# Shaping a nanobody against a bacterial BMC domain protein

The target is a bacterial BMC domain protein, and the binder is a nanobody (VHH). Every structure and binding effect described here is computed rather than measured.

Target sequence: MPLKTPMFKAPDLTIQPEAFAGLEVSGIPRGLVCLDALVKKAASRIVLANPVSPGKFLILIDGTVAEVEESLLEAERIAGDQLIDRFFLPFAHSQLEAGVFGLTNVKSDDSLGIVECATTCAGIRSCDAALKASEVQLLVIHLSAGIGGKCWYAFAGELYDVQASVLAATNAIDQGGKLLGSEIIPAPHPEFLESLGLG

Starting design: QVQLQESGGGLVEAGGSLRLSCLGSGLTFSLKAMGWFRQAPGKEREFVASINWSDGPTNYADSVKGRFTISRDNAKNTVYLQMSSLKPEDTAVYYCAGLPSSNTAVWGQGTQVTVSS

Structure prediction before any mutation:
Amino acid sequence: MPLKTPMFKAPDLTIQPEAFAGLEVSGIPRGLVCLDALVKKAASRIVLANPVSPGKFLILIDGTVAEVEESLLEAERIAGDQLIDRFFLPFAHSQLEAGVFGLTNVKSDDSLGIVECATTCAGIRSCDAALKASEVQLLVIHLSAGIGGKCWYAFAGELYDVQASVLAATNAIDQGGKLLGSEIIPAPHPEFLESLGLG
Amino acid sequence: QVQLQESGGGLVEAGGSLRLSCLGSGLTFSLKAMGWFRQAPGKEREFVASINWSDGPTNYADSVKGRFTISRDNAKNTVYLQMSSLKPEDTAVYYCAGLPSSNTAVWGQGTQVTVSS
């Protein structure tokens, strides 16, 4: 059962790191080499380092801008031709890491924006852009598990805020070409919200 | 299908003003919202402003609040960005974006704005 429950200890979310970054590697053995090289290169904190569907290796780190950038560059170099995607977010939105660990609080009756991405890195990168574009609240971000390595997330707010944030999210993904879809649900039905644990 | 065409870019001195226009065309859509984004050299494209198409609420990036005003003319399928008190850091290619009923964003080709000191 060595990596069956592969979550590293959840980070202390009261710490506000300067930067958040990650990469996805197609081979699990290469991903483990990347992880070792990354921690040897700089004092970045490991947020998550797991095999994920469909058999890729996901690494998330945070720390100072300099430490995170140095670690990420080293891991990218090692990943080489097995690098699927990466992100680097100096001054990431404060809701983002909490959402990754499922620690978000939500308002239940606001309009929803929903975005789906081909990679977890594209999802995290675009979610940050969405959260920064308007006053929306992140409800959920789902990284890869059970959905073939994709990512999706949902946020809530006033309809015009959700519209701005969907535009910003799609902008961030279009530069990377990983958008699978986006939708807006104005005034979602109470039974819909209840079934998702949002009501 | 929706097509967006920006116009009104150019060279302007710091402290000056410029008005960008974005004309939307297409026969079978209704826009829900429109917005402006910009990309400075060596940087990622960033959100500037958005407007809800039907009732007109707006959003602005903090860096442009109080200086830029987004507006729309529904009869002409046009959104505007009135830029005033321009600074050299506003130099960028400005892109129009639209959110049609399909919820799949559409983009214009961009118009260059250069603010000289």

Numbering runs sequentially along each chain and follows no antibody scheme.

The starting design sits mainly against a helical stretch of the target running from Tyr160 to Gln175. At one end, the binder's CDR2 meets target Tyr160, Asp161, Gln163 and Ala164. In the middle, framework Phe37 and CDR3 Leu99 cover target Leu167, while framework Phe47 rests against target Ala133 and Ala164. At the other end, framework Arg45 and Trp107 gather around target Asn171. CDR3 also reaches a target strand at Ser182 and Glu183.

Each variant is made from the template, meaning the best design so far, and is compared with it. The starting design is the first template.

## 1. K32G

K32G, in CDR1, is predicted to diminish binding sharply. Lys32 only grazes target Gln163, yet the glycine variant cannot be placed reliably on the target. So slight a contact does not explain the loss, though glycine may make the loop too flexible. The template keeps Lys32.

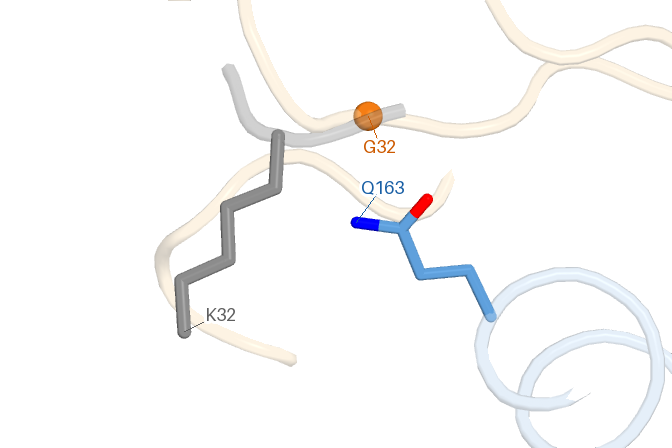
K32G beside target Gln163, with the old side chain in gray, the new one in orange and the target in blue. In every panel, a dashed line is a polar contact in that particular model; some don't hold up in repeat predictions, and the text doesn't count them.

## 2. T58V and N103S

With T58V in CDR2 and N103S in CDR3, predicted affinity is much lower. Thr58 makes only glancing contact with target Tyr160. Asn103 does more, hydrogen-bonding to target Ser182 through its backbone and both bonding to and lying against Glu183. The variant has no dependable binding mode. A shorter serine might fall short of Glu183, but the effects of the two substitutions cannot be separated, and neither is kept.

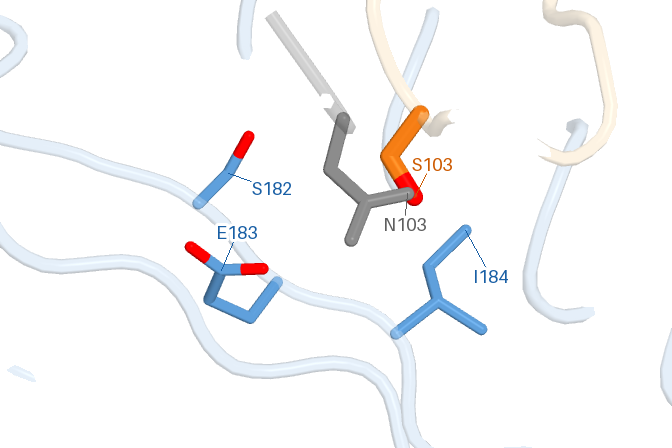
N103S with target Ser182, Glu183 and Ile184.

## 3. N59S

The modelled interface deteriorates severely with N59S in CDR2. Asn59 hydrogen-bonds to target Asp161 and the backbone of Tyr160, and rests against Ala164. With serine, the binder's position becomes uncertain. Polarity alone therefore seems insufficient here, and the reach and geometry of the amide probably matter. Asn59 stays.

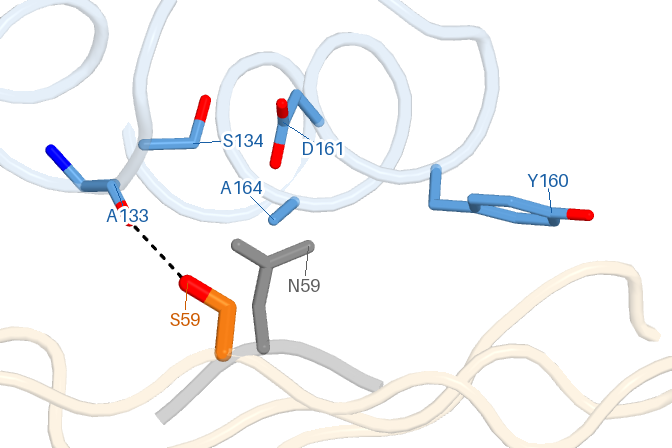
N59S among target Ser134, Tyr160, Asp161 and Ala164.

## 4. D55S and P57G

Together, D55S and P57G in CDR2 are predicted to boost binding greatly. Position 55 has no persistent target contact as either aspartate or serine. Pro57 lies against target Tyr160, whereas Gly57 hardly reaches it, so added contact at these positions is not the explanation.

Glycine may let the loop adopt a shape that proline forbids. Removing a negative charge may also help a loop that binds near target Asp161. Either or both could contribute, and this variant becomes the template.

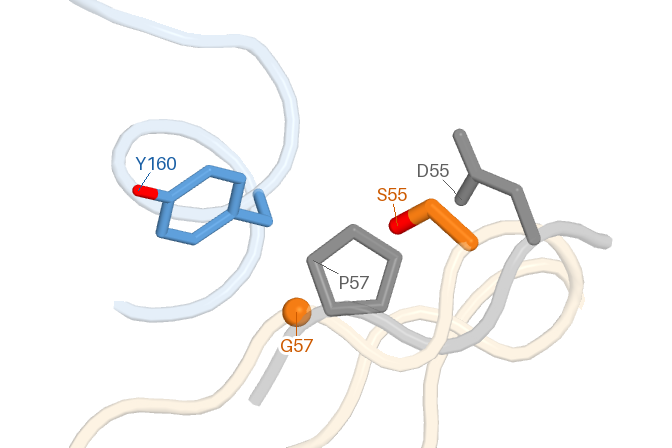
P57G and D55S with target Tyr160.

## 5. A33G and N59T

Combining A33G in CDR1 with N59T in CDR2 leaves predicted affinity far lower. Ala33 sits against target Gln163, while Asn59 retains its earlier contacts and in this template also touches target Ser134. No reliable arrangement emerges for the variant. Glycine removes a small packing surface, and branched threonine lacks the amide, so either could be responsible. The template is unchanged.

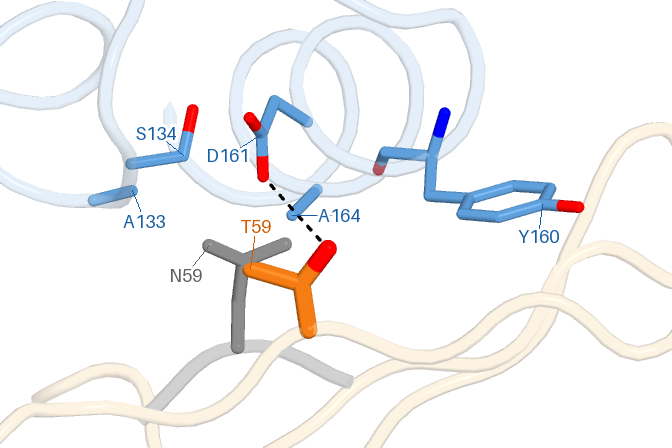
N59T with target Ser134, Tyr160, Asp161 and Ala164.

## 6. N52S

With N52S in CDR2, the modelled interface improves. Like the asparagine before it, Ser52 lies against target Tyr160 and hydrogen-bonds to Gln163. Nearby, binder Asn59 loses its bond to the backbone of target Tyr160, so that bond appears dispensable.

The contacts offer no clear reason for the gain, although serine may do the same job with less crowding. Ser52 joins the template.

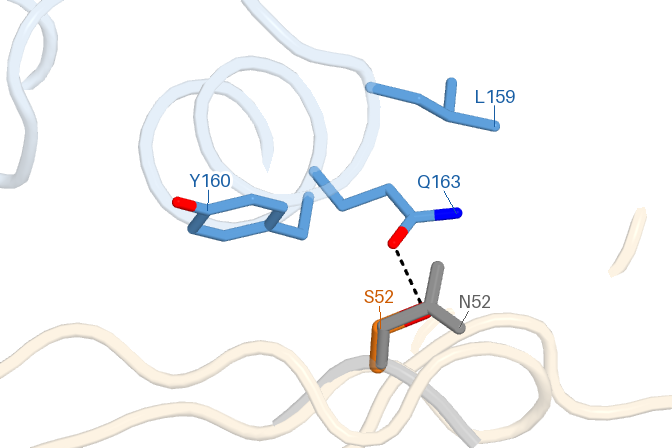
N52S beside target Leu159, Tyr160 and Gln163.

## 7. A97N

Predicted affinity is much lower after A97N, at the base of CDR3. Both alanine and asparagine only skim target Leu167, and binder Leu99 even gains a contact with target Val166. The contacts thus leave the loss unexplained. One possibility is that a larger polar group is poorly accommodated near the hydrophobic middle of the interface. Ala97 is retained.

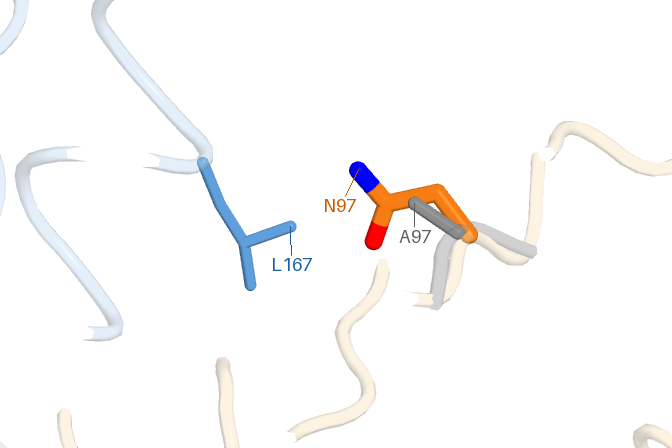
A97N near target Leu167.

## 8. G35R and N59H

G35R in CDR1 and N59H in CDR2 are together predicted to diminish binding greatly. Gly35 lies just within reach of target Leu167, and Asn59 bonds to target Asp161 while touching Ser134 and Ala164. The variant finds no well-defined position. Arginine would bring bulk and charge toward a hydrophobic residue, and a histidine ring may not reproduce the amide's bond. Neither substitution is carried forward.

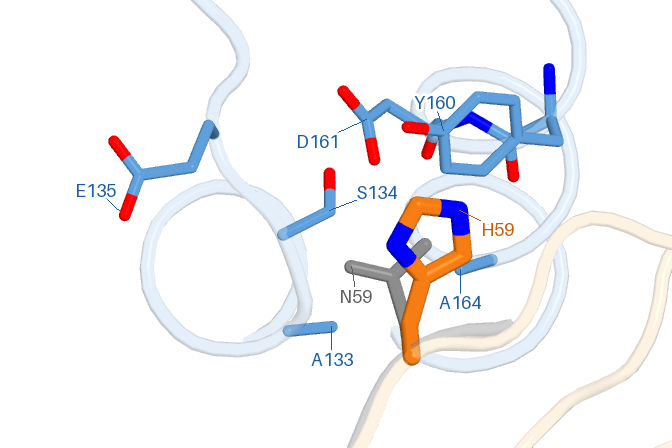
N59H, laid onto the earlier design's pose, with target Ser134, Tyr160, Asp161 and Ala164.

## 9. G35N, G57F and N59K

When G35N in CDR1 accompanies G57F and N59K in CDR2, the modelled interface deteriorates drastically. Gly35 and Gly57 lightly brush target Leu167 and Tyr160 respectively, and Asn59 bonds to Asp161. In principle, phenylalanine could stack on the tyrosine and lysine could pair with the aspartate, but the complex is too uncertain to support either idea. The added bulk may simply not fit. The template stands.

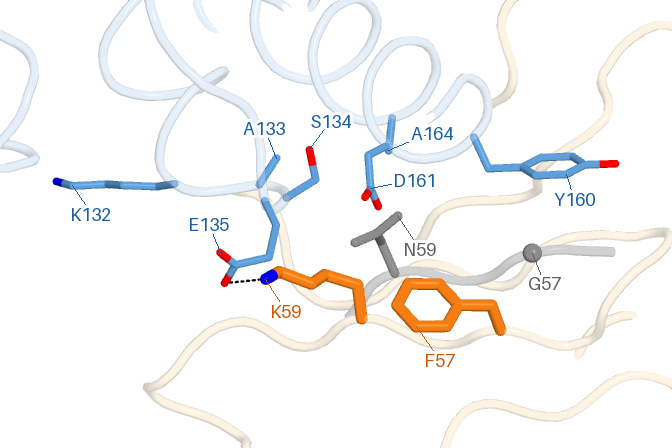
N59K and G57F with target Ser134, Glu135, Tyr160 and Asp161.

## 10. A105M

A105M in CDR3 gives a far lower predicted affinity. Ala105 makes marginal contact with target Leu167 and Thr170, and the methionine variant has no trustworthy placement. Light contact need not mean that there is a cavity to fill: the long side chain may crowd the helix or displace CDR3. Ala105 remains.

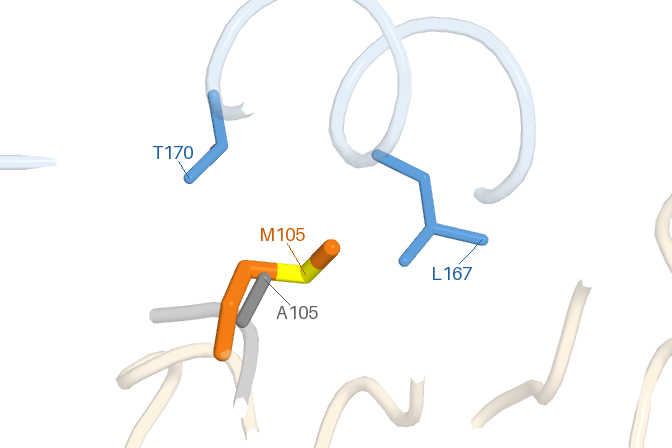
A105M beside target Leu167 and Thr170.

## 11. S55D and G57S

The CDR2 pair S55D and G57S is predicted to diminish binding strongly. Ser55 and Gly57 each graze target Tyr160 in the template. Afterwards, Asp55 has no lasting contact and Ser57 rests against the tyrosine. Elsewhere, binder Phe47 loses contact with target Ala168, and binder Asn59 with target Ser134.

This echoes variant 4, since aspartate at 55 combined with a side chain at 57 again fares worse than serine with glycine. Closer contact with Tyr160 may shift the binder, or the restored charge may be unfavorable. Ser55 and Gly57 stay.

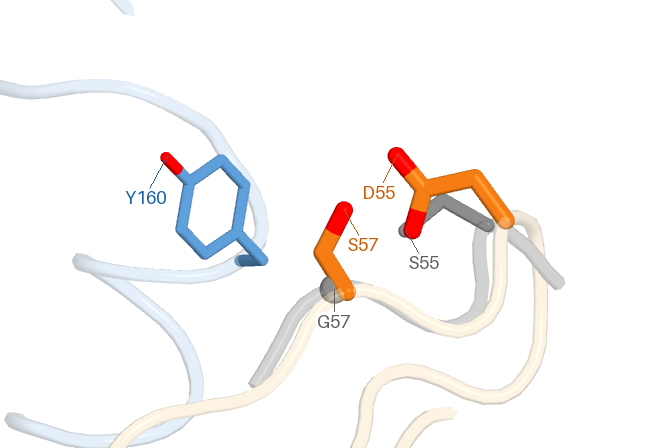
G57S and S55D with target Tyr160.

## 12. M34Y

M34Y in CDR1 leaves predicted affinity essentially unchanged. Methionine and tyrosine alike have only a faint contact with target Leu167. This position usually points into the nanobody's core, which may explain why the interface is indifferent. The template keeps Met34.

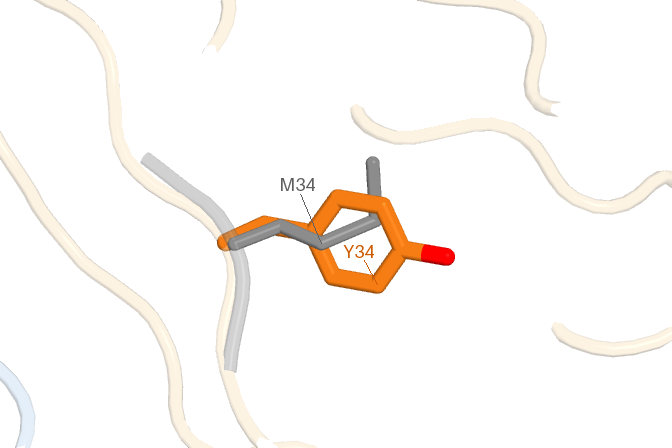
M34Y, with no target residue close enough to be drawn.

## 13. L99Y

The modelled interface deteriorates greatly with L99Y in CDR3. Leu99 fits against target Gln163 and Leu167, whereas the tyrosine variant cannot be positioned with any certainty. Leucine's compact aliphatic side chain probably suits this surface better than a long, rigid ring with a polar tip. Leu99 is kept.

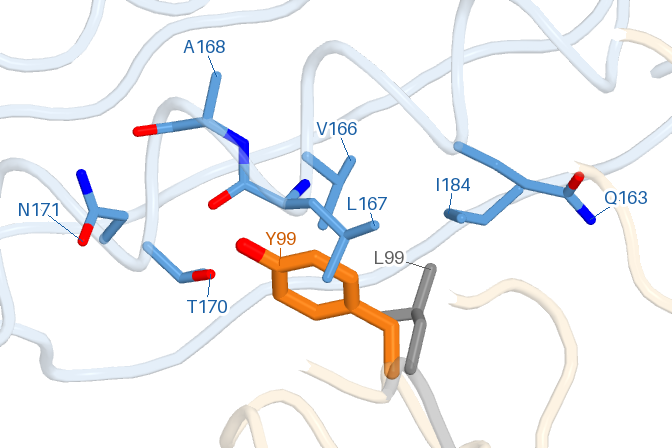
L99Y, laid onto the earlier design's pose, with target Gln163, Val166, Leu167 and Thr170.

## 14. S52I and G57R

S52I and G57R, both in CDR2, make predicted affinity much lower. Ser52 bonds to target Gln163 and lies against Tyr160, which Gly57 just reaches. How the variant would sit is unresolved. Isoleucine cannot form a side-chain hydrogen bond, and arginine may crowd or reshape the loop, so both are plausible causes. Both are set aside.

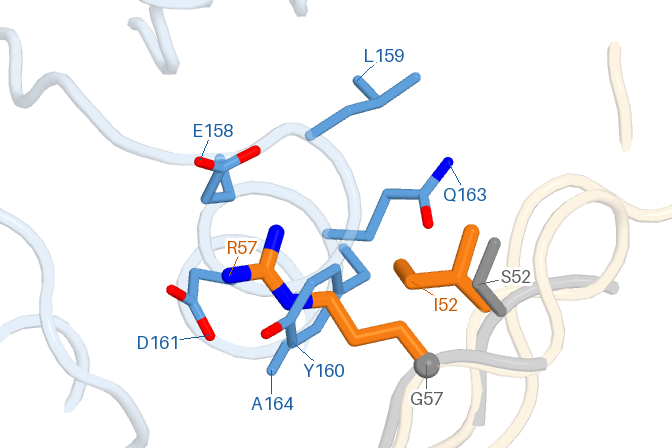
S52I and G57R, laid onto the earlier design's pose, with target Glu158, Tyr160, Asp161 and Gln163.

## 15. S50N, N59P and L99A

S50N and N59P in CDR2, with L99A in CDR3, are predicted to diminish binding severely. Ser50 touches target Ala164, Asn59 bonds to Asp161, and Leu99 covers Gln163 and Leu167. The variant yields no convincing complex. Asparagine adds bulk at 50, proline removes the amide at 59, and alanine gives up hydrophobic surface at 99, but their shares of the loss are unknown. None is adopted.

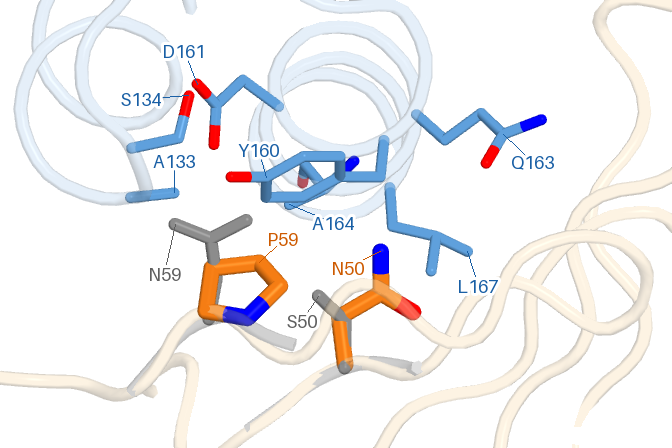
N59P and S50N, laid onto the earlier design's pose, with target Ser134, Asp161, Gln163 and Ala164.

## 16. F29S, W53R and P100L

With F29S in CDR1, W53R in CDR2 and P100L in CDR3, the modelled interface improves. None of these positions touches the target consistently before or after, so direct contacts do not account for the gain. Loop shape or overall charge might contribute, and no single substitution can be credited. All three are carried forward.

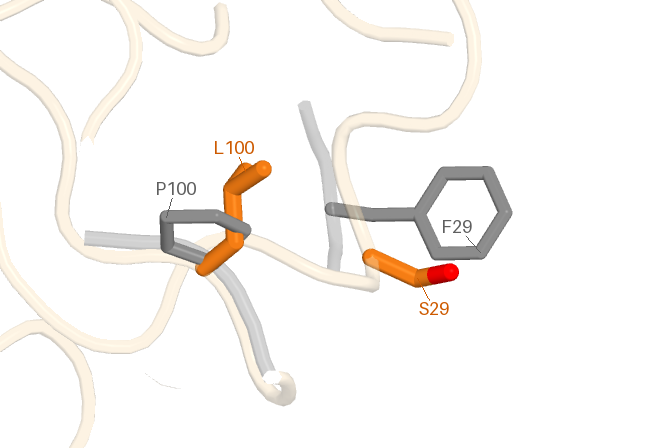
F29S and P100L, with no target residue close enough to be drawn.

## The resulting design

Variant 16 is the best design overall, carrying F29S, N52S, W53R, D55S, P57G and P100L. Its predicted affinity is far higher than that of the starting design, and its interface is modelled with confidence.

Final sequence: QVQLQESGGGLVEAGGSLRLSCLGSGLTSSLKAMGWFRQAPGKEREFVASISRSSGGTNYADSVKGRFTISRDNAKNTVYLQMSSLKPEDTAVYYCAGLLSSNTAVWGQGTQVTVSS

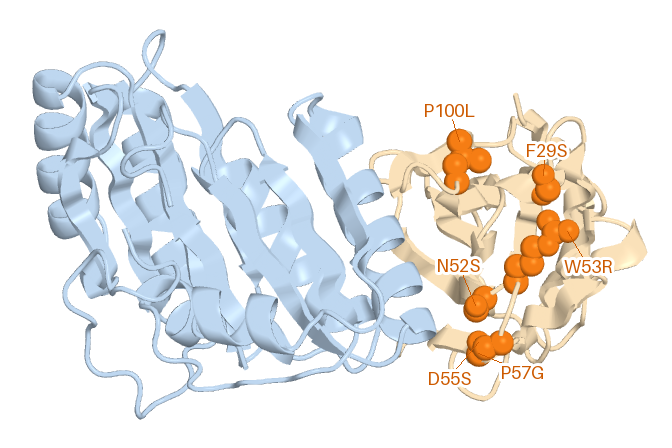
The whole final complex, with the target in pale blue, the binder in pale orange and the side chains that differ from the start as orange spheres.

## What this target wants from a binder

The predictions favor hydrophobic cover for the middle of the target helix. Binder Phe37 and Leu99 meet target Leu167, while Phe47 lies over target Ala133, Ala164 and Ala168. Binder Arg45 hydrogen-bonds to target Asn171 and Gln175, and Trp107 rests against Asn171. Of these binder positions only 99 is varied, so the case for the framework residues rests on contacts alone.

Around that center, the predictions favor compact polar side chains: serine at 52 for target Gln163, asparagine at 59 for Asp161 and, less certainly, asparagine at 103 for the strand from Ser182 to Ile184. Every variant that replaces Asn59 fares much worse, although only N59S isolates the position.

Small binder residues are favored at Ala97 and Ala105 and, on the evidence of combined substitutions, at Ala33, Gly35, Ser50, Ser55 and Gly57. The predictions argue against adding bulk at these sites, placing tyrosine at 99 or replacing Lys32 with glycine. They favor preserving the central contacts while trimming CDR2 near target Tyr160 and adjusting loop positions outside the contact surface.